How do you get a small protein to hold on to the side of a helical bundle? Our target is a bacterial four helix bundle protein, and the site is a stretch of helical surface where greasy side chains lie among charged and polar ones. A binder has to cover the first kind without stranding the second away from water.

Here is the target: MNDELKTNQHSALSTQSSAKPQVSAELKITDRSFSFSVRVVKLCQFLENKDRVSKTLANQLLRSGTSIGANIEEAQAGQSKADFIAKMSIARKEARETHYWLRLLKESEIVSEAQLSEVINEADEIIRILTAIVKTSQTRNSNAR

And here is our starting point, an 81-residue minibinder: MSSSRLFLTPFTRKLMLKVIKHVRETTSPQIERLVENSDPDASLEEIIERIEGVGKRSARFLVRLLKKVAEESEEELEEAQ

The predicted pose of the binder on its target:
Amino acid sequence: MNDELKTNQHSALSTQSSAKPQVSAELKITDRSFSFSVRVVKLCQFLENKDRVSKTLANQLLRSGTSIGANIEEAQAGQSKADFIAKMSIARKEARETHYWLRLLKESEIVSEAQLSEVINEADEIIRILTAIVKTSQTRNSNAR
Amino acid sequence: MSSSRLFLTPFTRKLMLKVIKHVRETTSPQIERLVENSDPDASLEEIIERIEGVGKRSARFLVRLLKKVAEESEEELEEAQ
């Protein structure tokens, strides 16, 4: 039997007293992705008013960033483990794309590093959490498809 | 306006439609039409109930998101004035 707790980077974001990330990680990912989506929308509102290049990047960021939480929510309603894995995998793909757009904004100096560092780090943490969720679900589903 | 009720302003409606179009894989055309056809005087809560009636969890996510953004945008306008 797997003897490890499948520790991810959960502790880097909070000082929780119990540190058992199984069910809590899935519940936290829904809340974290919602909070992240709010930050993405507000960043996109700022970018839309800045210039044409920023507006173009904002449209890409808006789509990918809000799709993360939407797919995580659909995964909770999933009717099979395969559907859950598929929705979470889509959310991870969207999180990787969002992480790319945020880094592009930083590297091109459209938004300052100080303003972006926290949201970039959160995108990376969301990717790590979704990766762990998908891997755990695939391990339990290794026989079917 | 710091009350718990928010009306759909033209700005809020435009924002809602933009987000809906960008999250279309997880929303339905019914939600988009509900927002476009809403009474200008309808409260945000009334629109939320109709969107929630679609019954998908992504619709509930979208509703939470739009409500939160609208609340924070109203607070920013109040601070600017």

The binder lays its first and fourth helices against the site. Its F61 and L65 cover a nonpolar strip that includes target F34, V38 and V41, while its K18, R57 and E72 pair with target E48, E73 and K42, respectively. All the structures here are computed, and computation, not measurement, also decides whether a substitution strengthens binding, weakens it or leaves it alone.

## Design 1: positions 44 and 54

We begin with L to I at position 44 and V to I at position 54, which together are predicted to improve binding. Both sit in the binder's third helix, and neither has a lasting contact with the target before or after. Binder E72 stops resting against target K42, but that hardly explains a gain. The isoleucines may adjust the binder's own packing, though we cannot say which one matters. We keep both, and this becomes the best design so far.

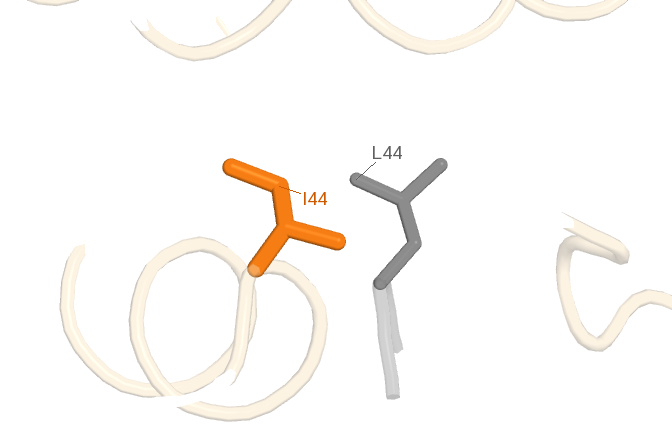
L to I at binder position 44, with the old binder overlaid on the new pose, shows the old side chain in gray and the new in orange, while target residues, blue in these close-ups, are too distant to appear. Only one of the repeated predictions is pictured each time, with dashes for its possible hydrogen bonds; the text follows the consensus of the predictions, so the two can differ.

## Design 2: positions 11 and 61

Next come F to Y at position 11 and F to H at position 61. The result is expected to be a far weaker binder, and it finds no reliable placement on the target. Binder F11, in a loop, had leaned on target Q45, and F61 had covered target F34, G69, A70 and E73. Glycine and alanine leave room for a broad hydrophobic ring, so the smaller, more polar histidine is a plausible culprit. Because position 11 changes too, that remains a suspicion. We keep neither.

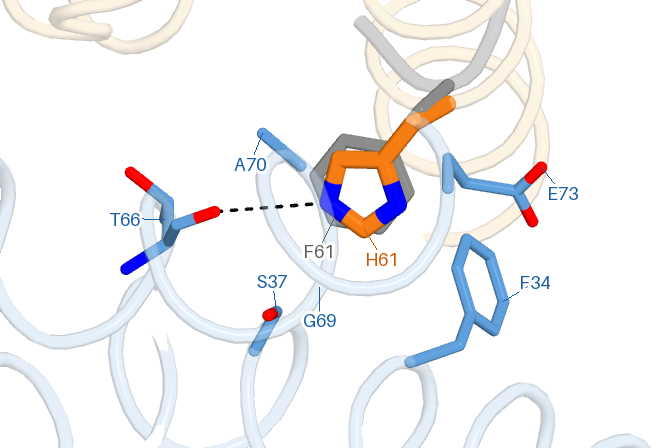
F to H at binder position 61 is shown with target F34, S37, T66, G69, A70 and E73.

## Design 3: position 56

K to Y at position 56 is predicted to impair binding severely. Binder K56, in the loop before the fourth helix, only grazes target E74, yet with tyrosine there the model cannot settle on a bound arrangement. Losing a positive charge near a glutamate could matter, as could disturbing the loop, but so faint a contact does not explain so large an effect. The lysine stays.

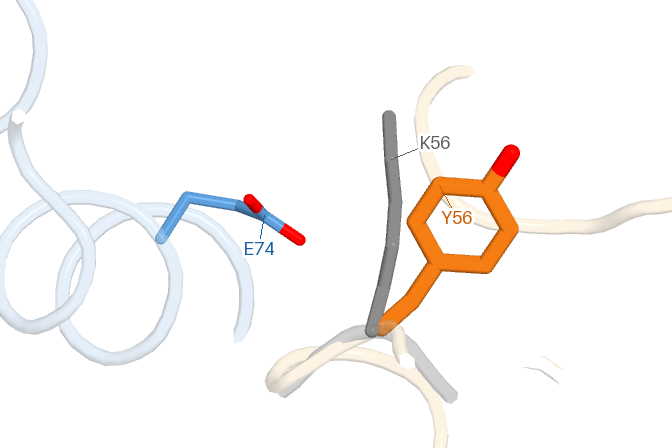
K to Y at binder position 56 is shown with target E74.

## Design 4: position 15

With L to Y at position 15, we have what is expected to be a far stronger binder. In the best design so far, this leucine in the first helix touches only target Q45. Tyrosine lies across target V41, Q45 and E48 and hydrogen bonds to the backbone of V41 and Q45. The binder's N-terminal loop also engages, with F7 meeting target L43 and F46, and T9 meeting Q45. The ring seems to cover surface that leucine cannot reach. This is now the best design so far.

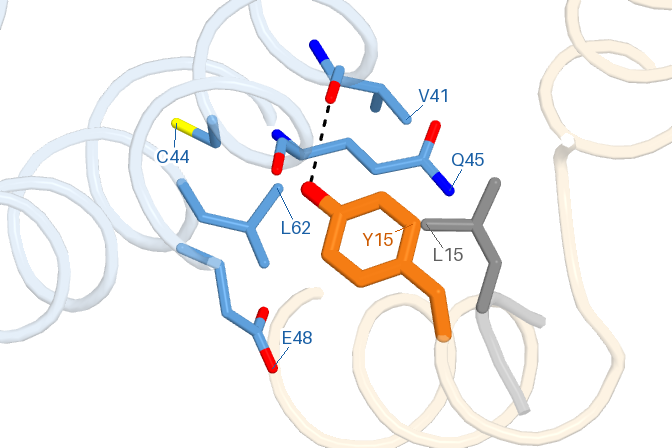
L to Y at binder position 15 is shown with target V41, C44, Q45, E48 and L62.

## Design 5: position 10

P to M at position 10 is predicted to leave binding about the same. This loop residue hydrogen bonds to target Q45 through its backbone, which methionine does just as proline did, so the side chain probably matters little. Elsewhere, binder R64 takes over from R57 as the salt bridge partner of target E73. We stay with proline.

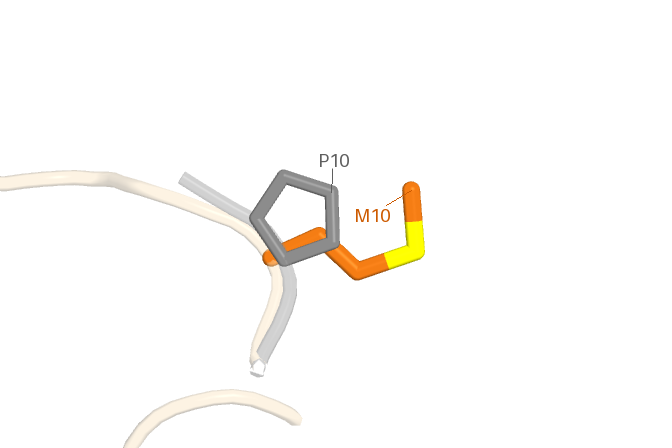
P to M at binder position 10 is shown with no target residue near enough to draw.

## Design 6: position 15

Now Y to F at position 15, which is predicted to preserve binding. Removing the hydroxyl removes the hydrogen bonds to the target backbone, but the ring still covers target V41, Q45 and E48, and also meets C44. That suggests tyrosine's advantage over leucine comes mainly from its flat aromatic surface. With nothing gained, we retain tyrosine.

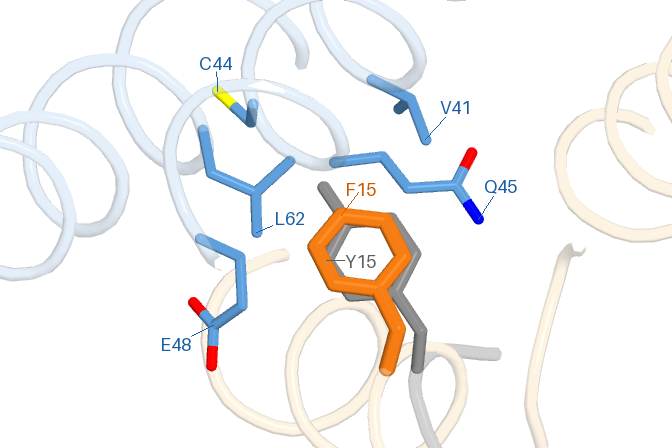
Y to F at binder position 15 is shown with target V41, C44, Q45, E48 and L62.

## Design 7: position 4

S to G at position 4 makes no appreciable difference to predicted binding. Neither residue holds on to the target from this spot near the binder's N terminus, so there is apparently little to lose by dropping the side chain. Serine remains.

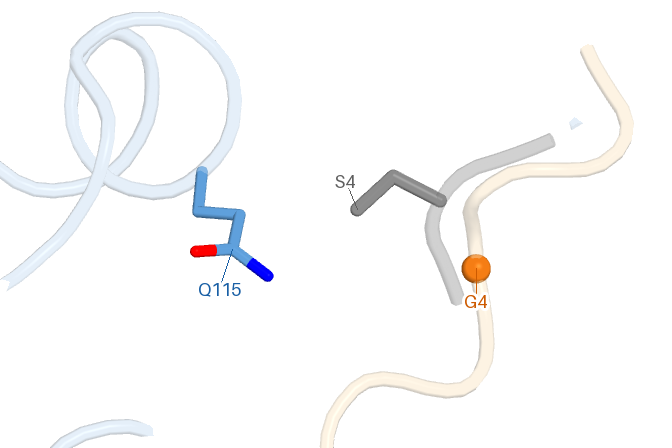
S to G at binder position 4 is shown with target Q115.

## Design 8: position 65

L to H at position 65 gives what is expected to be a much weaker binder, with no convincing docked structure. Binder L65 sits in the fourth helix, pressed against target S37, V38, V41 and T66 in the middle of the site. A histidine there would bury polar nitrogens against valines, probably at a considerable cost in lost hydration and poor fit. We keep leucine.

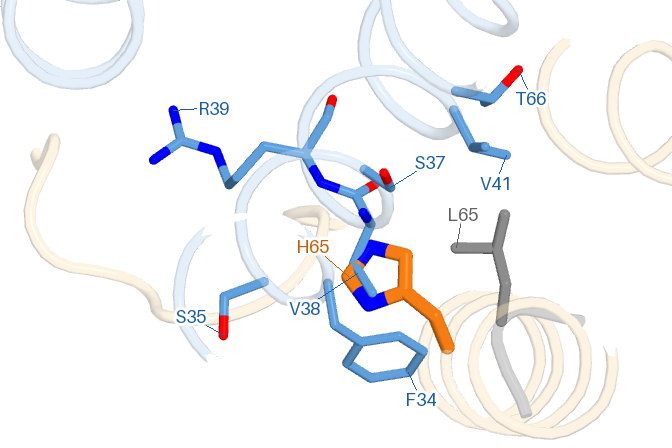
L to H at binder position 65, overlaid on the earlier design's pose, is shown with target F34, S35, S37, V38, R39, V41 and T66.

## Design 9: position 11

On its own, F to S at position 11 is predicted to impair binding. In the best design so far, binder F11 rests on target V41, whereas serine makes no persistent contact. The neighbors let go too, with binder F7 leaving target L43 and F46, and T9 leaving Q45. A reasonable inference is that phenylalanine both covers the valine and helps position the loop, so it stays.

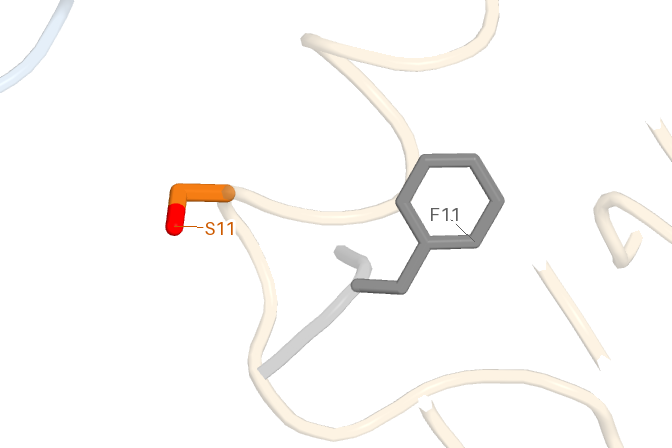
F to S at binder position 11 is shown with the old binder overlaid on the new pose and no target residue near enough to draw.

## Design 10: positions 11 and 57

Combining F to V at position 11 with R to E at position 57 is predicted to impair binding greatly. Valine loses the contact with target V41 and just brushes Q45. Binder R57, in the fourth helix, had lain along target E73, Q76 and A77, with a salt bridge to E73 and a hydrogen bond to its backbone. Glutamate instead puts a negative charge beside E73. Repulsion and lost nonpolar contact could both contribute, and we cannot divide the blame. Neither substitution goes forward.

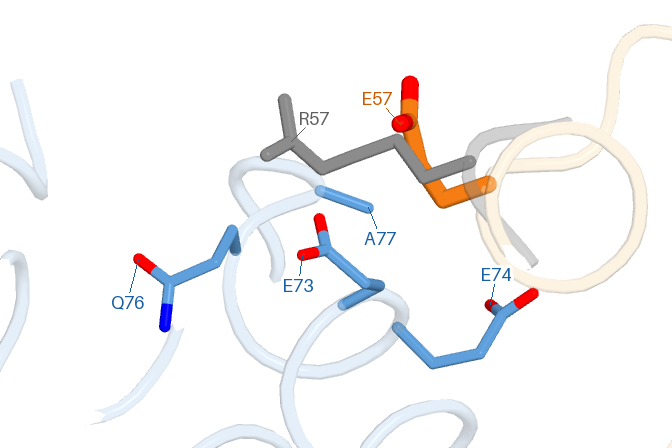
R to E at binder position 57 is shown with target E73, E74, Q76 and A77.

## Design 11: position 64

After R to A at position 64, the design is expected to bind about as well as before. Arginine touches target F34 from the binder's fourth helix, and alanine still does. Presumably the part nearest the backbone is enough, and the charged tip is dispensable here. We carry on with arginine.

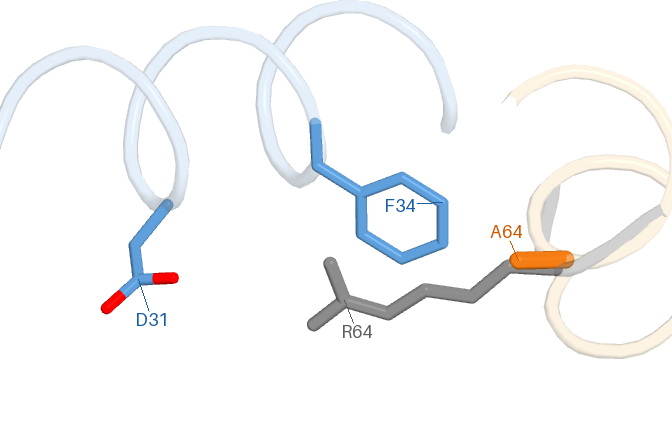
R to A at binder position 64 is shown with target D31 and F34.

## Design 12: position 7

For F to M at position 7, predicted binding is essentially unchanged. Binder F7 lies against target L43 and F46, while methionine gives up both and only skims Q115. Those loop contacts look attractive, but they seem to contribute little, so they are unlikely to be the main source of the gain in design 4. We leave F7 in place.

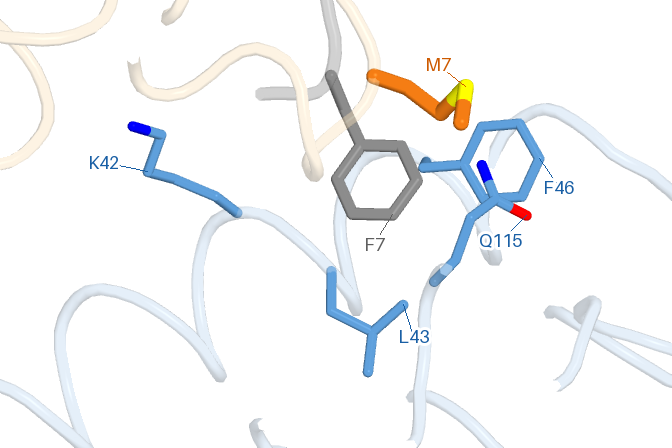
F to M at binder position 7 is shown with target K42, L43, F46 and Q115.

## Design 13: positions 11 and 69

Here we have F to L at position 11 and V to A at position 69, and the design is expected to be a weaker binder. Binder F11 had contacted target V41, and V69, in the fourth helix, had contacted both V38 and V41. The smaller replacements reach these valines only lightly. Thinner cover over the nonpolar strip is a likely reason, although we cannot assign it to either substitution alone. Both are set aside.

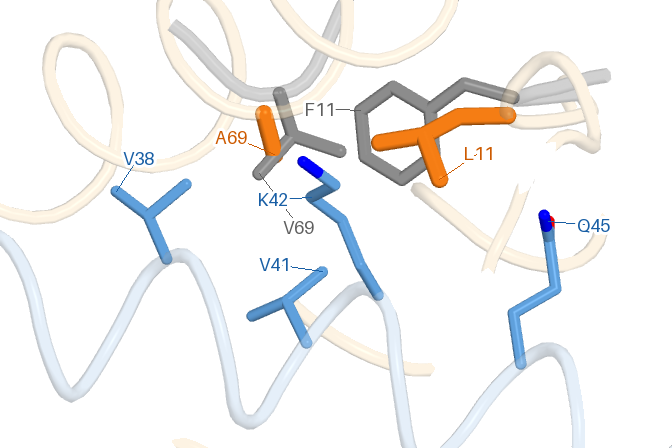
V to A at binder position 69 and F to L at position 11 are shown with target V38, V41, K42 and Q45.

## Design 14: position 15

Y to R at position 15 is predicted to impair binding. You might imagine arginine pairing with target E48, but it touches only Q45. The backbone hydrogen bonds and the contacts with V41 and E48 disappear, and binder F7 and T9 lose their hold. Taken with leucine and phenylalanine, this suggests the position prefers an aromatic ring to either an aliphatic or a charged chain. Tyrosine stays.

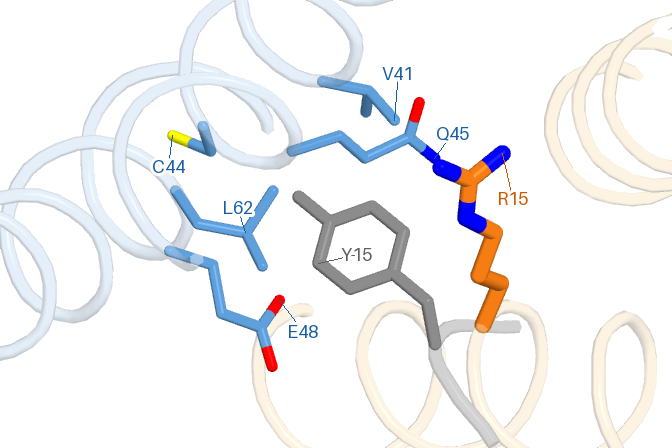
Y to R at binder position 15 is shown with target V41, C44, Q45, E48 and L62.

## Design 15: position 72

A far weaker binder is expected from E to M at position 72. Binder E72, in the fourth helix, forms a salt bridge with target K42, and with methionine no dependable bound pose emerges. Methionine is similar in length but cannot balance the lysine's charge, which suggests that this pairing matters even at the rim of the site. We keep glutamate.

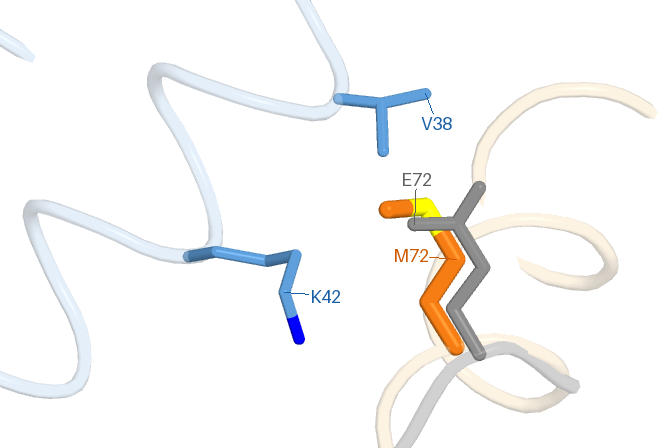
E to M at binder position 72 is shown with target V38 and K42.

## Design 16: position 73

S to T at position 73 is predicted to improve binding. Serine, in the binder's fourth helix, has no stable target contact, and threonine makes only a glancing one with target K42. Farther away, binder E25 gains hydrogen bonds to target S67 and N71, while binder R57 loses its salt bridge to target E73. The added methyl may shift how the binder sits, though the local contact alone explains little. We keep this substitution.

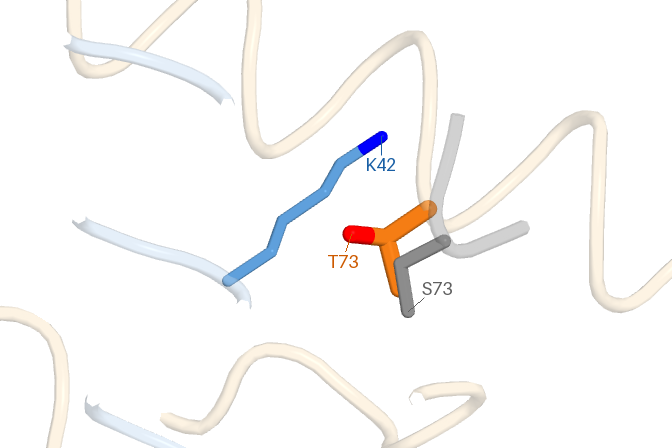
S to T at binder position 73 is shown with target K42.

## What this target asks of a binder

Design 16 is the best overall, and is expected to be a far stronger binder than our starting point. It carries L to I at position 44, V to I at position 54, L to Y at position 15 and S to T at position 73.

Its sequence is: MSSSRLFLTPFTRKYMLKVIKHVRETTSPQIERLVENSDPDASIEEIIERIEGIGKRSARFLVRLLKKVAEETEEELEEAQ

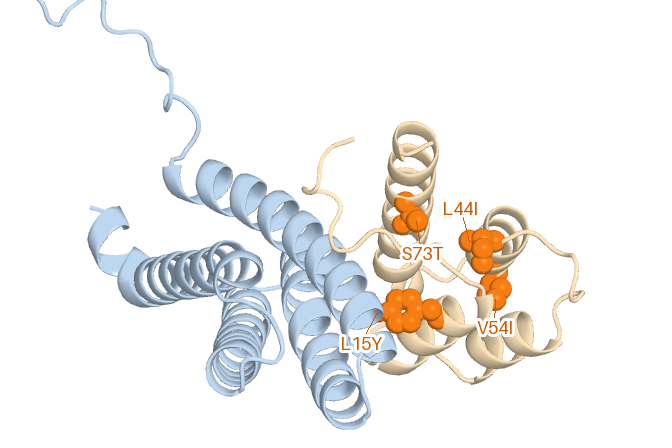
The final complex shows the target in pale blue, the binder in pale orange and the side chains that differ from the start as orange spheres.

The predictions favor a nonpolar center. That means leucine at binder position 65, over target V38 and V41, and an aromatic ring at 15, tyrosine or phenylalanine, across target V41, Q45 and E48. They also favor phenylalanine at 11 and, less certainly, since these were only changed in pairs, phenylalanine at 61 and valine at 69.

Around that center, they favor glutamate at binder position 72 facing target K42, and lysine over tyrosine at 56. Threonine at 73 and the isoleucine pair at 44 and 54 help for less obvious reasons, while positions 4, 7, 10 and 64 tolerate the substitutions tried. What the predictions argue against is burying a polar side chain in the nonpolar strip, shrinking the residues that cover target V41, removing the glutamate that meets target K42 and, probably, placing an acid beside target E73.